# Editing a nanobody against a sigma-70 region 2 protein

The starting design is a nanobody that sits with all three CDR loops against helices of its target, an RNA polymerase sigma-70 region 2 domain-containing protein from Spirochaetota.

Starting design: QVQLVESGGGLVQAEGSLRLSCLVSGDPFFVFSIGWYRQAPGKQREFVARIILDRKISYADSVRGRFTISKDNSKKTLYLQMGSLQPEDTAVYYCRLRSLGDYWGQGTQVTVSS

Target: METSVMFILMAIIGWSNDDFEKLKNGDTAMLEKLYIDYKSNIFRFIFLKTRGNKELAEDIFSETFHSALSSVGTLKNNTNIRSWLIKIAHRRYIDFVRKNIRDEKINNMLIMTHTEYQEDTSPGIVIEQEKELAFNCAMENLKDMYKQVLTLKYIEKKSVLEISTIIMKNERETEGLLYRARNTLKKEIKSIMER

A model of the two together, with the target as the first chain:
């Protein structure tokens, strides 16, 4: 399966356009979903960044989600939510480093740390790879018809009308199959990642 | 360790009022959300009201306009002011706190007589 199509489909099944619109408007159920889906990933990133300083990690974690709430209105429908939260968390970490440098202004040894932003590949990359593995496993576990309609829609980019002709069903039935296939894939991914 | 203890439940007549309290003990360090859920006999537990980051409040449609959620950070206590109570509001009411962990209280019974 092509990697770019996988990311598009994962974004659709995890966070629909309607979910994004609700989140941008501050819907509390979607804010809960955001927190549940990403809290552990983000805390782990921050904890590693602060080299295990739990109290500092907790402060940055808190600031990250307060900042996220303040800026949800700027989200775009194709936003990778993890990357967006990581950027916020990294900015809050850099602000902490800069504050400490200013508080210790006679000591300039820390200036280089805020310019050494690196893509932290360990916990963030592992979690992205885990999502990719869960997606591939979930796709393989789907009923053949569900797999077929998702492949036709999102990999081969067929219209609902074209798909309905291929699977010999009407458009309403085809939309119903796509809806159920997406929801089943979502449930399977969630189940695999919670194991 | 974080613990949630509800109080203020009891028997009340229809159209009556009741205030539930939830005392938070321990240190959750960070509270993303805190709120109330309820479970009537034979039904699934359902959302009632929540506060997100001390900034966003929401209610289930069934209680909007009748219930008010609030908290007192100095007393570490969450409140649910319930007004215009109906028999359908009869349930065990649970306090829930989301931080890195997910914490529930043991519940308090609210019974609304017709």

Numbering is sequential along each chain, not by an antibody scheme. CDR1 lays phenylalanines against target Y35, F61 and F65, CDR2 spans target T28 and L69, and CDR3 runs from target E32 to F43. All structures and outcomes here come from computation, not experiment.

## F29S + R55I

Binder F29 rests on target E58 and F61, while binder R55 touches target L69 and hydrogen-bonds to S70 and the H66 backbone. Is F29S + R55I better than the starting baseline, worse, or the same?

Prediction: About the same, so the baseline stays.

S29 only grazes target E58, and I55 keeps just target L69. Neither the ring nor those hydrogen bonds appear essential.

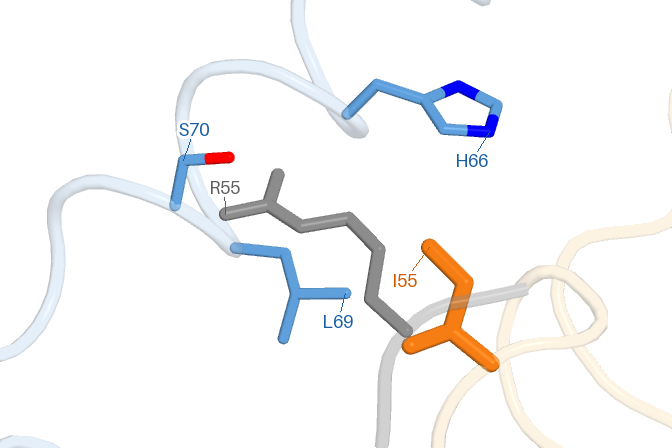
R55I beside target H66, L69 and S70, with the old side chain gray, the new one orange and target residues blue. Throughout, dashed lines are the polar contacts of just the one model drawn; only those that persist from model to model count as bonds in the text.

## F29N + F32L

Binder F29 meets target E58 and F61, and binder F32 lies against target L31, Y35 and F65. Is F29N + F32L likely to strengthen binding?

Prediction: No, it probably weakens it greatly.

The binder cannot be placed reliably. Since position 29 has already accepted serine, suspicion falls on F32L.

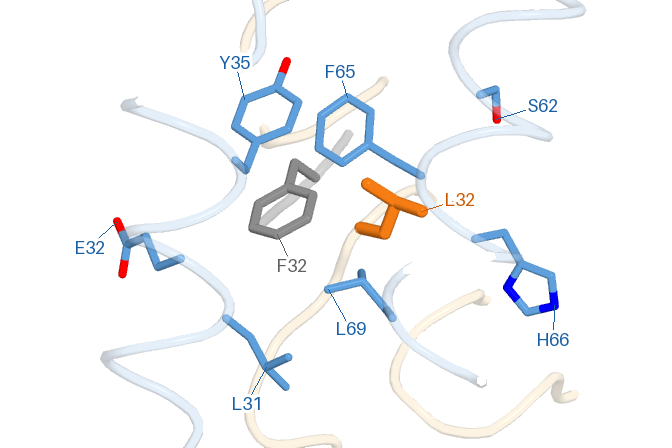
F32L among target L31, Y35 and F65.

## F32L + L100F

Binder L100 touches target F43 and F61, and its backbone hydrogen-bonds to target K39. With F32 again giving up its ring beside target Y35, would F32L + L100F be a gain or a loss?

Prediction: A large loss.

No dependable pose emerges. F32L is common to both losses, suggesting that leucine cannot replace a flat ring among the target's aromatics.

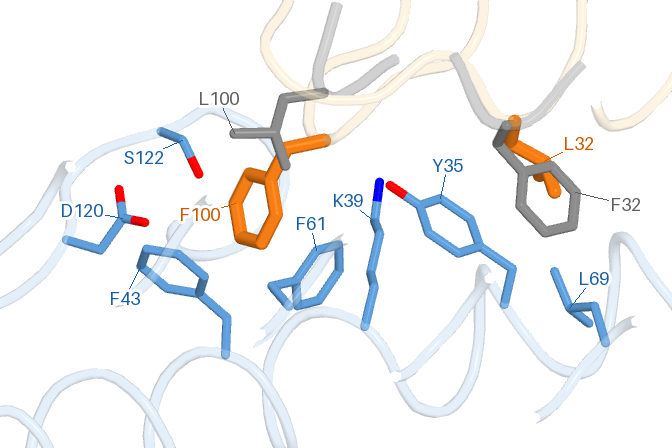
F32L + L100F with target Y35, K39, F43 and F61.

## F32Y + S99Y

Binder F32 and S99 both contact target Y35, the serine through a backbone hydrogen bond. Does F32Y + S99Y improve recognition of the target?

Prediction: No, recognition worsens sharply.

The new contacts are uncertain. A hydroxyl at 32 may be costly to bury, or tyrosine may crowd position 99.

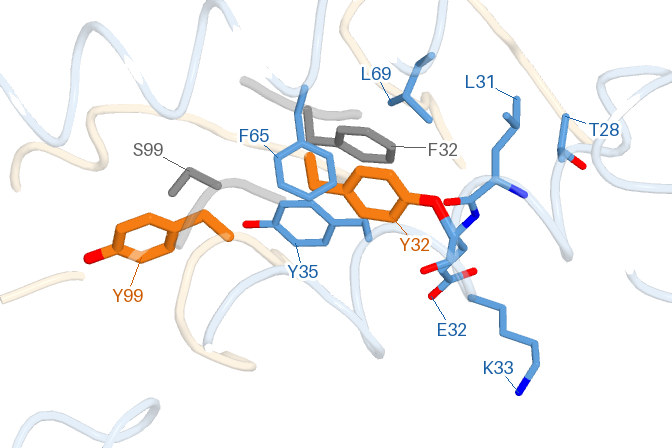
F32Y + S99Y with target L31, E32, Y35 and F65.

## F29G + L100F

Binder F29 and L100 share target F61, and also touch target E58 and F43, respectively. Does F29G + L100F retain, exceed or fall short of the baseline's binding?

Prediction: It exceeds it and becomes the baseline.

G29 makes no lasting contact. F100 keeps leucine's contacts and adds target S40 and G124, while binder S33 now leans on target E32. The larger ring plausibly fills this aromatic patch better, though glycine may contribute too.

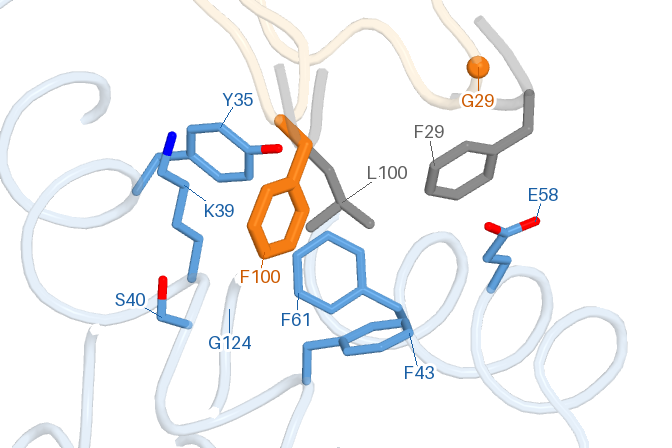
F29G + L100F with target S40, F43, E58, F61 and G124.

## S33G + S99T

Binder S33 touches and hydrogen-bonds to target E32, and the S99 backbone bonds to target Y35. Would S33G + S99T hurt the binder's grip?

Prediction: Yes, it would weaken binding severely.

Without a trustworthy pose, the cause stays open. Glycine removes a hydrogen-bonding hydroxyl, and threonine's branch might disturb CDR3.

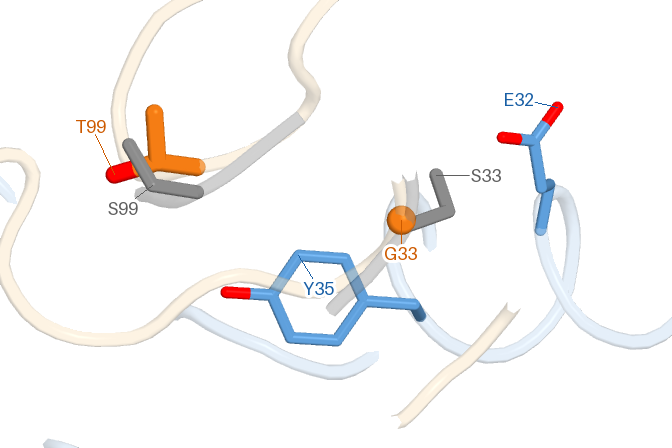
S33G + S99T laid onto the earlier design's pose, beside target E32 and Y35.

## F32M + F100L

In this baseline, binder F32 contacts target L31, E32, Y35 and F65, and binder F100 covers target S40, F43, F61 and G124. Is F32M + F100L better, worse, or the same?

Prediction: Far worse.

The placement is unreliable. Leucine at 100 is tolerated in the starting design, so losing the F32 ring is the likelier main cause.

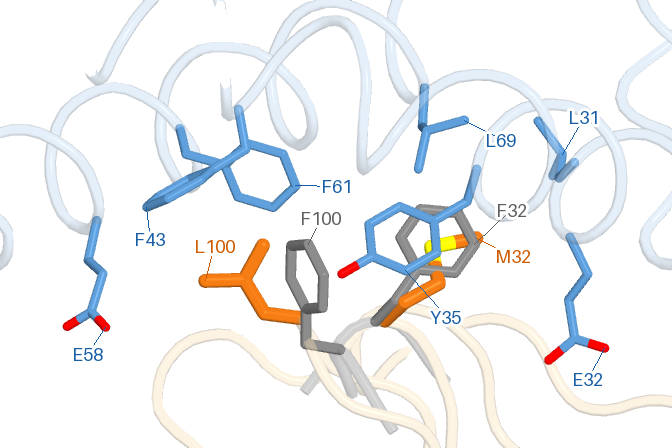
F32M + F100L with target L31, Y35, F43 and F61.

## I52V + K56L

Binder I52 and K56 both touch target T28, and the lysine also reaches G26 in a target loop. Is I52V + K56L likely to strengthen binding?

Prediction: Yes, likely. Both edits join the baseline.

V52 and L56 keep the same partners, and binder S33 loses its packing against target E32, so the contacts do not explain the gain. Perhaps leucine suits this uncharged spot better than lysine.

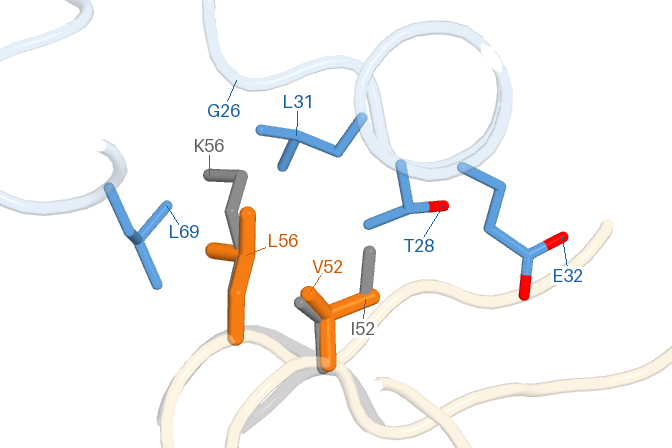
I52V + K56L near target G26, T28 and L31.

## L53F + R55D

Binder L53 nestles against target F65, H66 and L69, while binder R55 engages target H66, L69 and S70. Would L53F + R55D be a gain or a loss?

Prediction: A heavy loss.

No convincing complex forms in the model. Phenylalanine may be too bulky at 53, or aspartate may bring an unwelcome charge near the target's backbone.

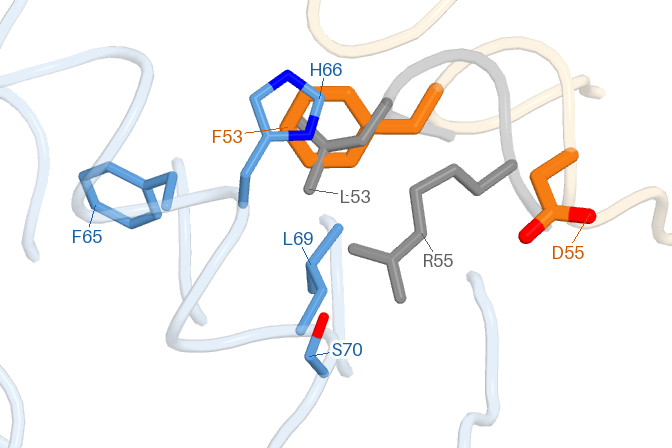
L53F + R55D against target F65, H66, L69 and S70.

## R55N + R98K

Binder R55 hydrogen-bonds to target H66 and S70. Binder R98 lies along target E32, Y35 and I36, forming a salt bridge with the glutamate. Does R55N + R98K improve recognition?

Prediction: No, recognition worsens.

N55 keeps only target L69. K98 preserves the bridge but loses target Y35, and binder L53 leaves target F65. Since the earlier R55I design tolerates losing the same hydrogen bonds, reduced packing may matter more.

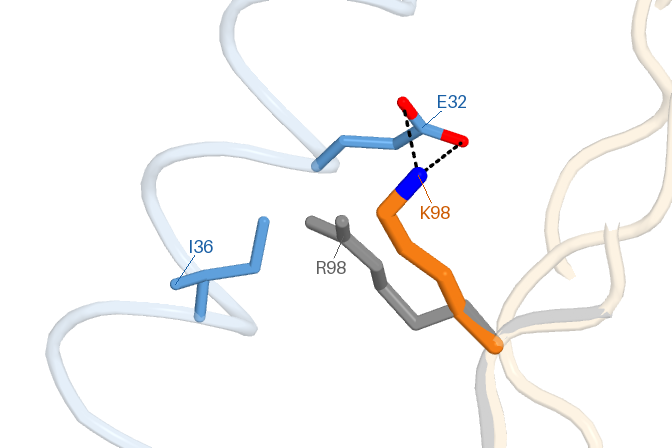
R98K beside target E32 and I36, with the old binder laid onto the new pose.

## S33N + F100E

Binder S33 hydrogen-bonds to target E32, and binder F100 sits among target K39, S40, F43 and F61. Does S33N + F100E retain, exceed or fall short of the baseline's binding?

Prediction: It falls far short.

The pose is too uncertain to read. A carboxylate probably fits poorly against two target phenylalanines, and asparagine may be too large at 33.

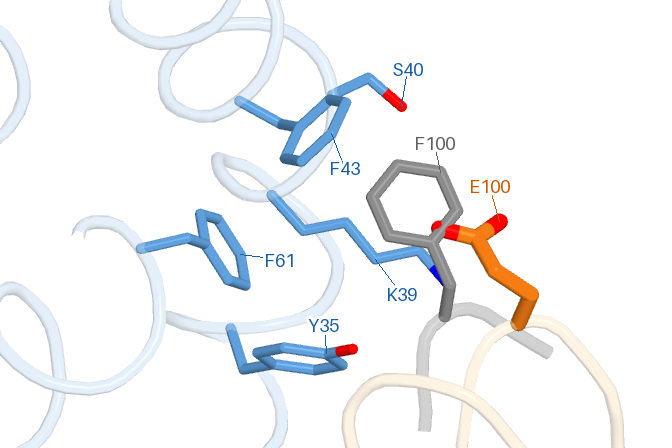
F100E among target K39, S40, F43 and F61.

## L56K + F100L

Binder L56 touches target G26 and T28, while F100 occupies the patch around target F43. Would restoring their starting residues with L56K + F100L hurt the grip?

Prediction: Yes, it would weaken binding.

K56 keeps both partners. L100 holds the backbone bond and target F43 and F61, but no longer presses against target K39 and S40. That supports a larger side chain at 100, although the two edits cannot be separated.

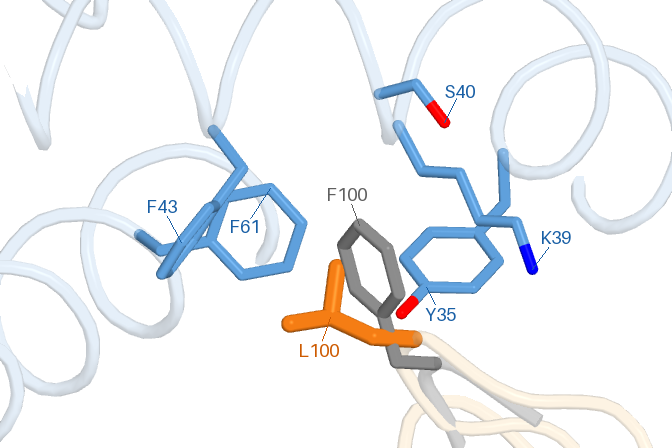
F100L with target K39, S40, F43 and F61.

## L53Y + S58T

Binder L53 meets target F65, H66 and L69, and binder S58 touches and hydrogen-bonds to target T28. Is L53Y + S58T better than the baseline, worse, or the same?

Prediction: Much worse.

Again an aromatic at 53 accompanies an unresolved pose. This hints at limited room, though threonine at 58 could share the blame.

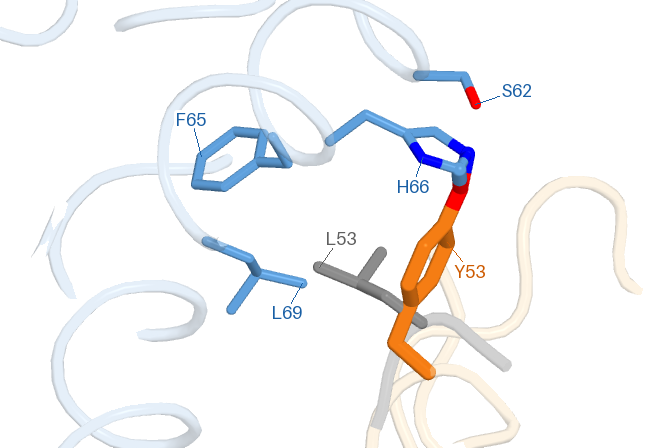
L53Y near target S62, F65, H66 and L69.

## S58G + R98L

Binder S58 hydrogen-bonds to target T28, and binder R98 pairs its charge with target E32. Is S58G + R98L likely to strengthen binding?

Prediction: Yes, likely. This design becomes the baseline.

G58 scarcely reaches target T28, while L98 keeps the packing on target E32, Y35 and I36. Binder R96 takes over the salt bridge. Binder S33 and R50 gain packing against target E32 and A29, respectively, though L53 loses target F65. Leucine may suit the nonpolar surface while a neighbor satisfies the charge, and glycine may let CDR2 settle closer.

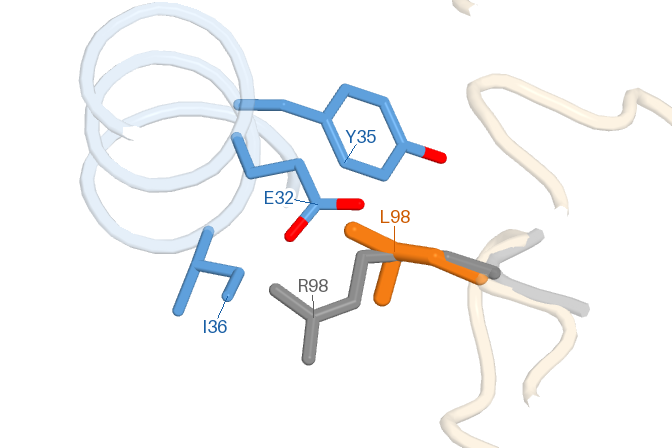
R98L against target E32, Y35 and I36.

## L53F + L98R

Binder L53 now touches target H66 and L69, and binder L98 covers target E32, Y35 and I36. Would L53F + L98R be a gain or a loss?

Prediction: A large loss.

F53 gains target F65, but binder F32 loses it, and R55 loses its bond to target H66. R98 regains its bridge while losing target Y35, and R50 leaves target A29. The new ring may displace its neighbors, with the reversion possibly adding to the cost.

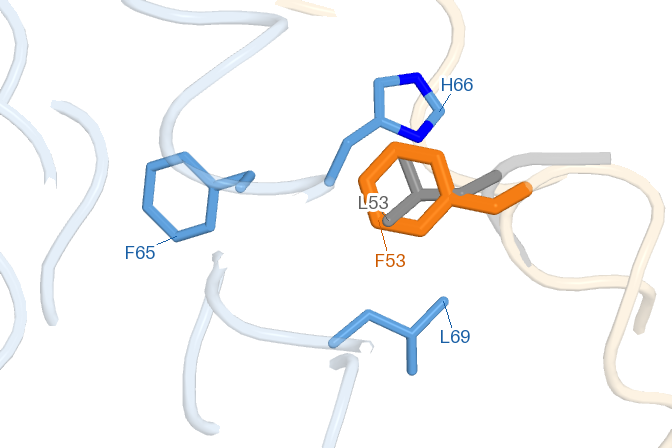
L53F beside target F65, H66 and L69.

## What this target wants

The best design carries F29G + I52V + K56L + S58G + R98L + L100F. It is predicted to bind far better than the start, with a confidently modelled interface.

Final design: QVQLVESGGGLVQAEGSLRLSCLVSGDPGFVFSIGWYRQAPGKQREFVARIVLDRLIGYADSVRGRFTISKDNSKKTLYLQMGSLQPEDTAVYYCRLLSFGDYWGQGTQVTVSS

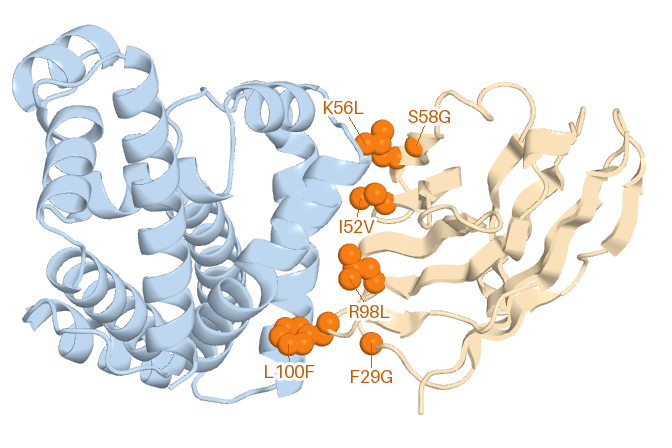
The final complex, with the target pale blue, the binder pale orange and side chains changed from the start as orange spheres.

The predictions favor an aromatic core: binder F30, F32 and F100 over target Y35, F43, F61 and F65. Around it, they favor leucines at binder 53, 56 and 98, and accept valine at 52 and glycines at 29 and 58. Polar partners remain: binder S33, R50 and R96 meet target E32, R55 bonds to target H66 and S70, and the CDR3 backbone bonds to target Y35 and K39.

They disfavor replacing binder F32, aromatics at 53, acids at 55 or 100, and the changes tried at S33 and S99. Because every design pairs two edits, each single-position preference remains an inference.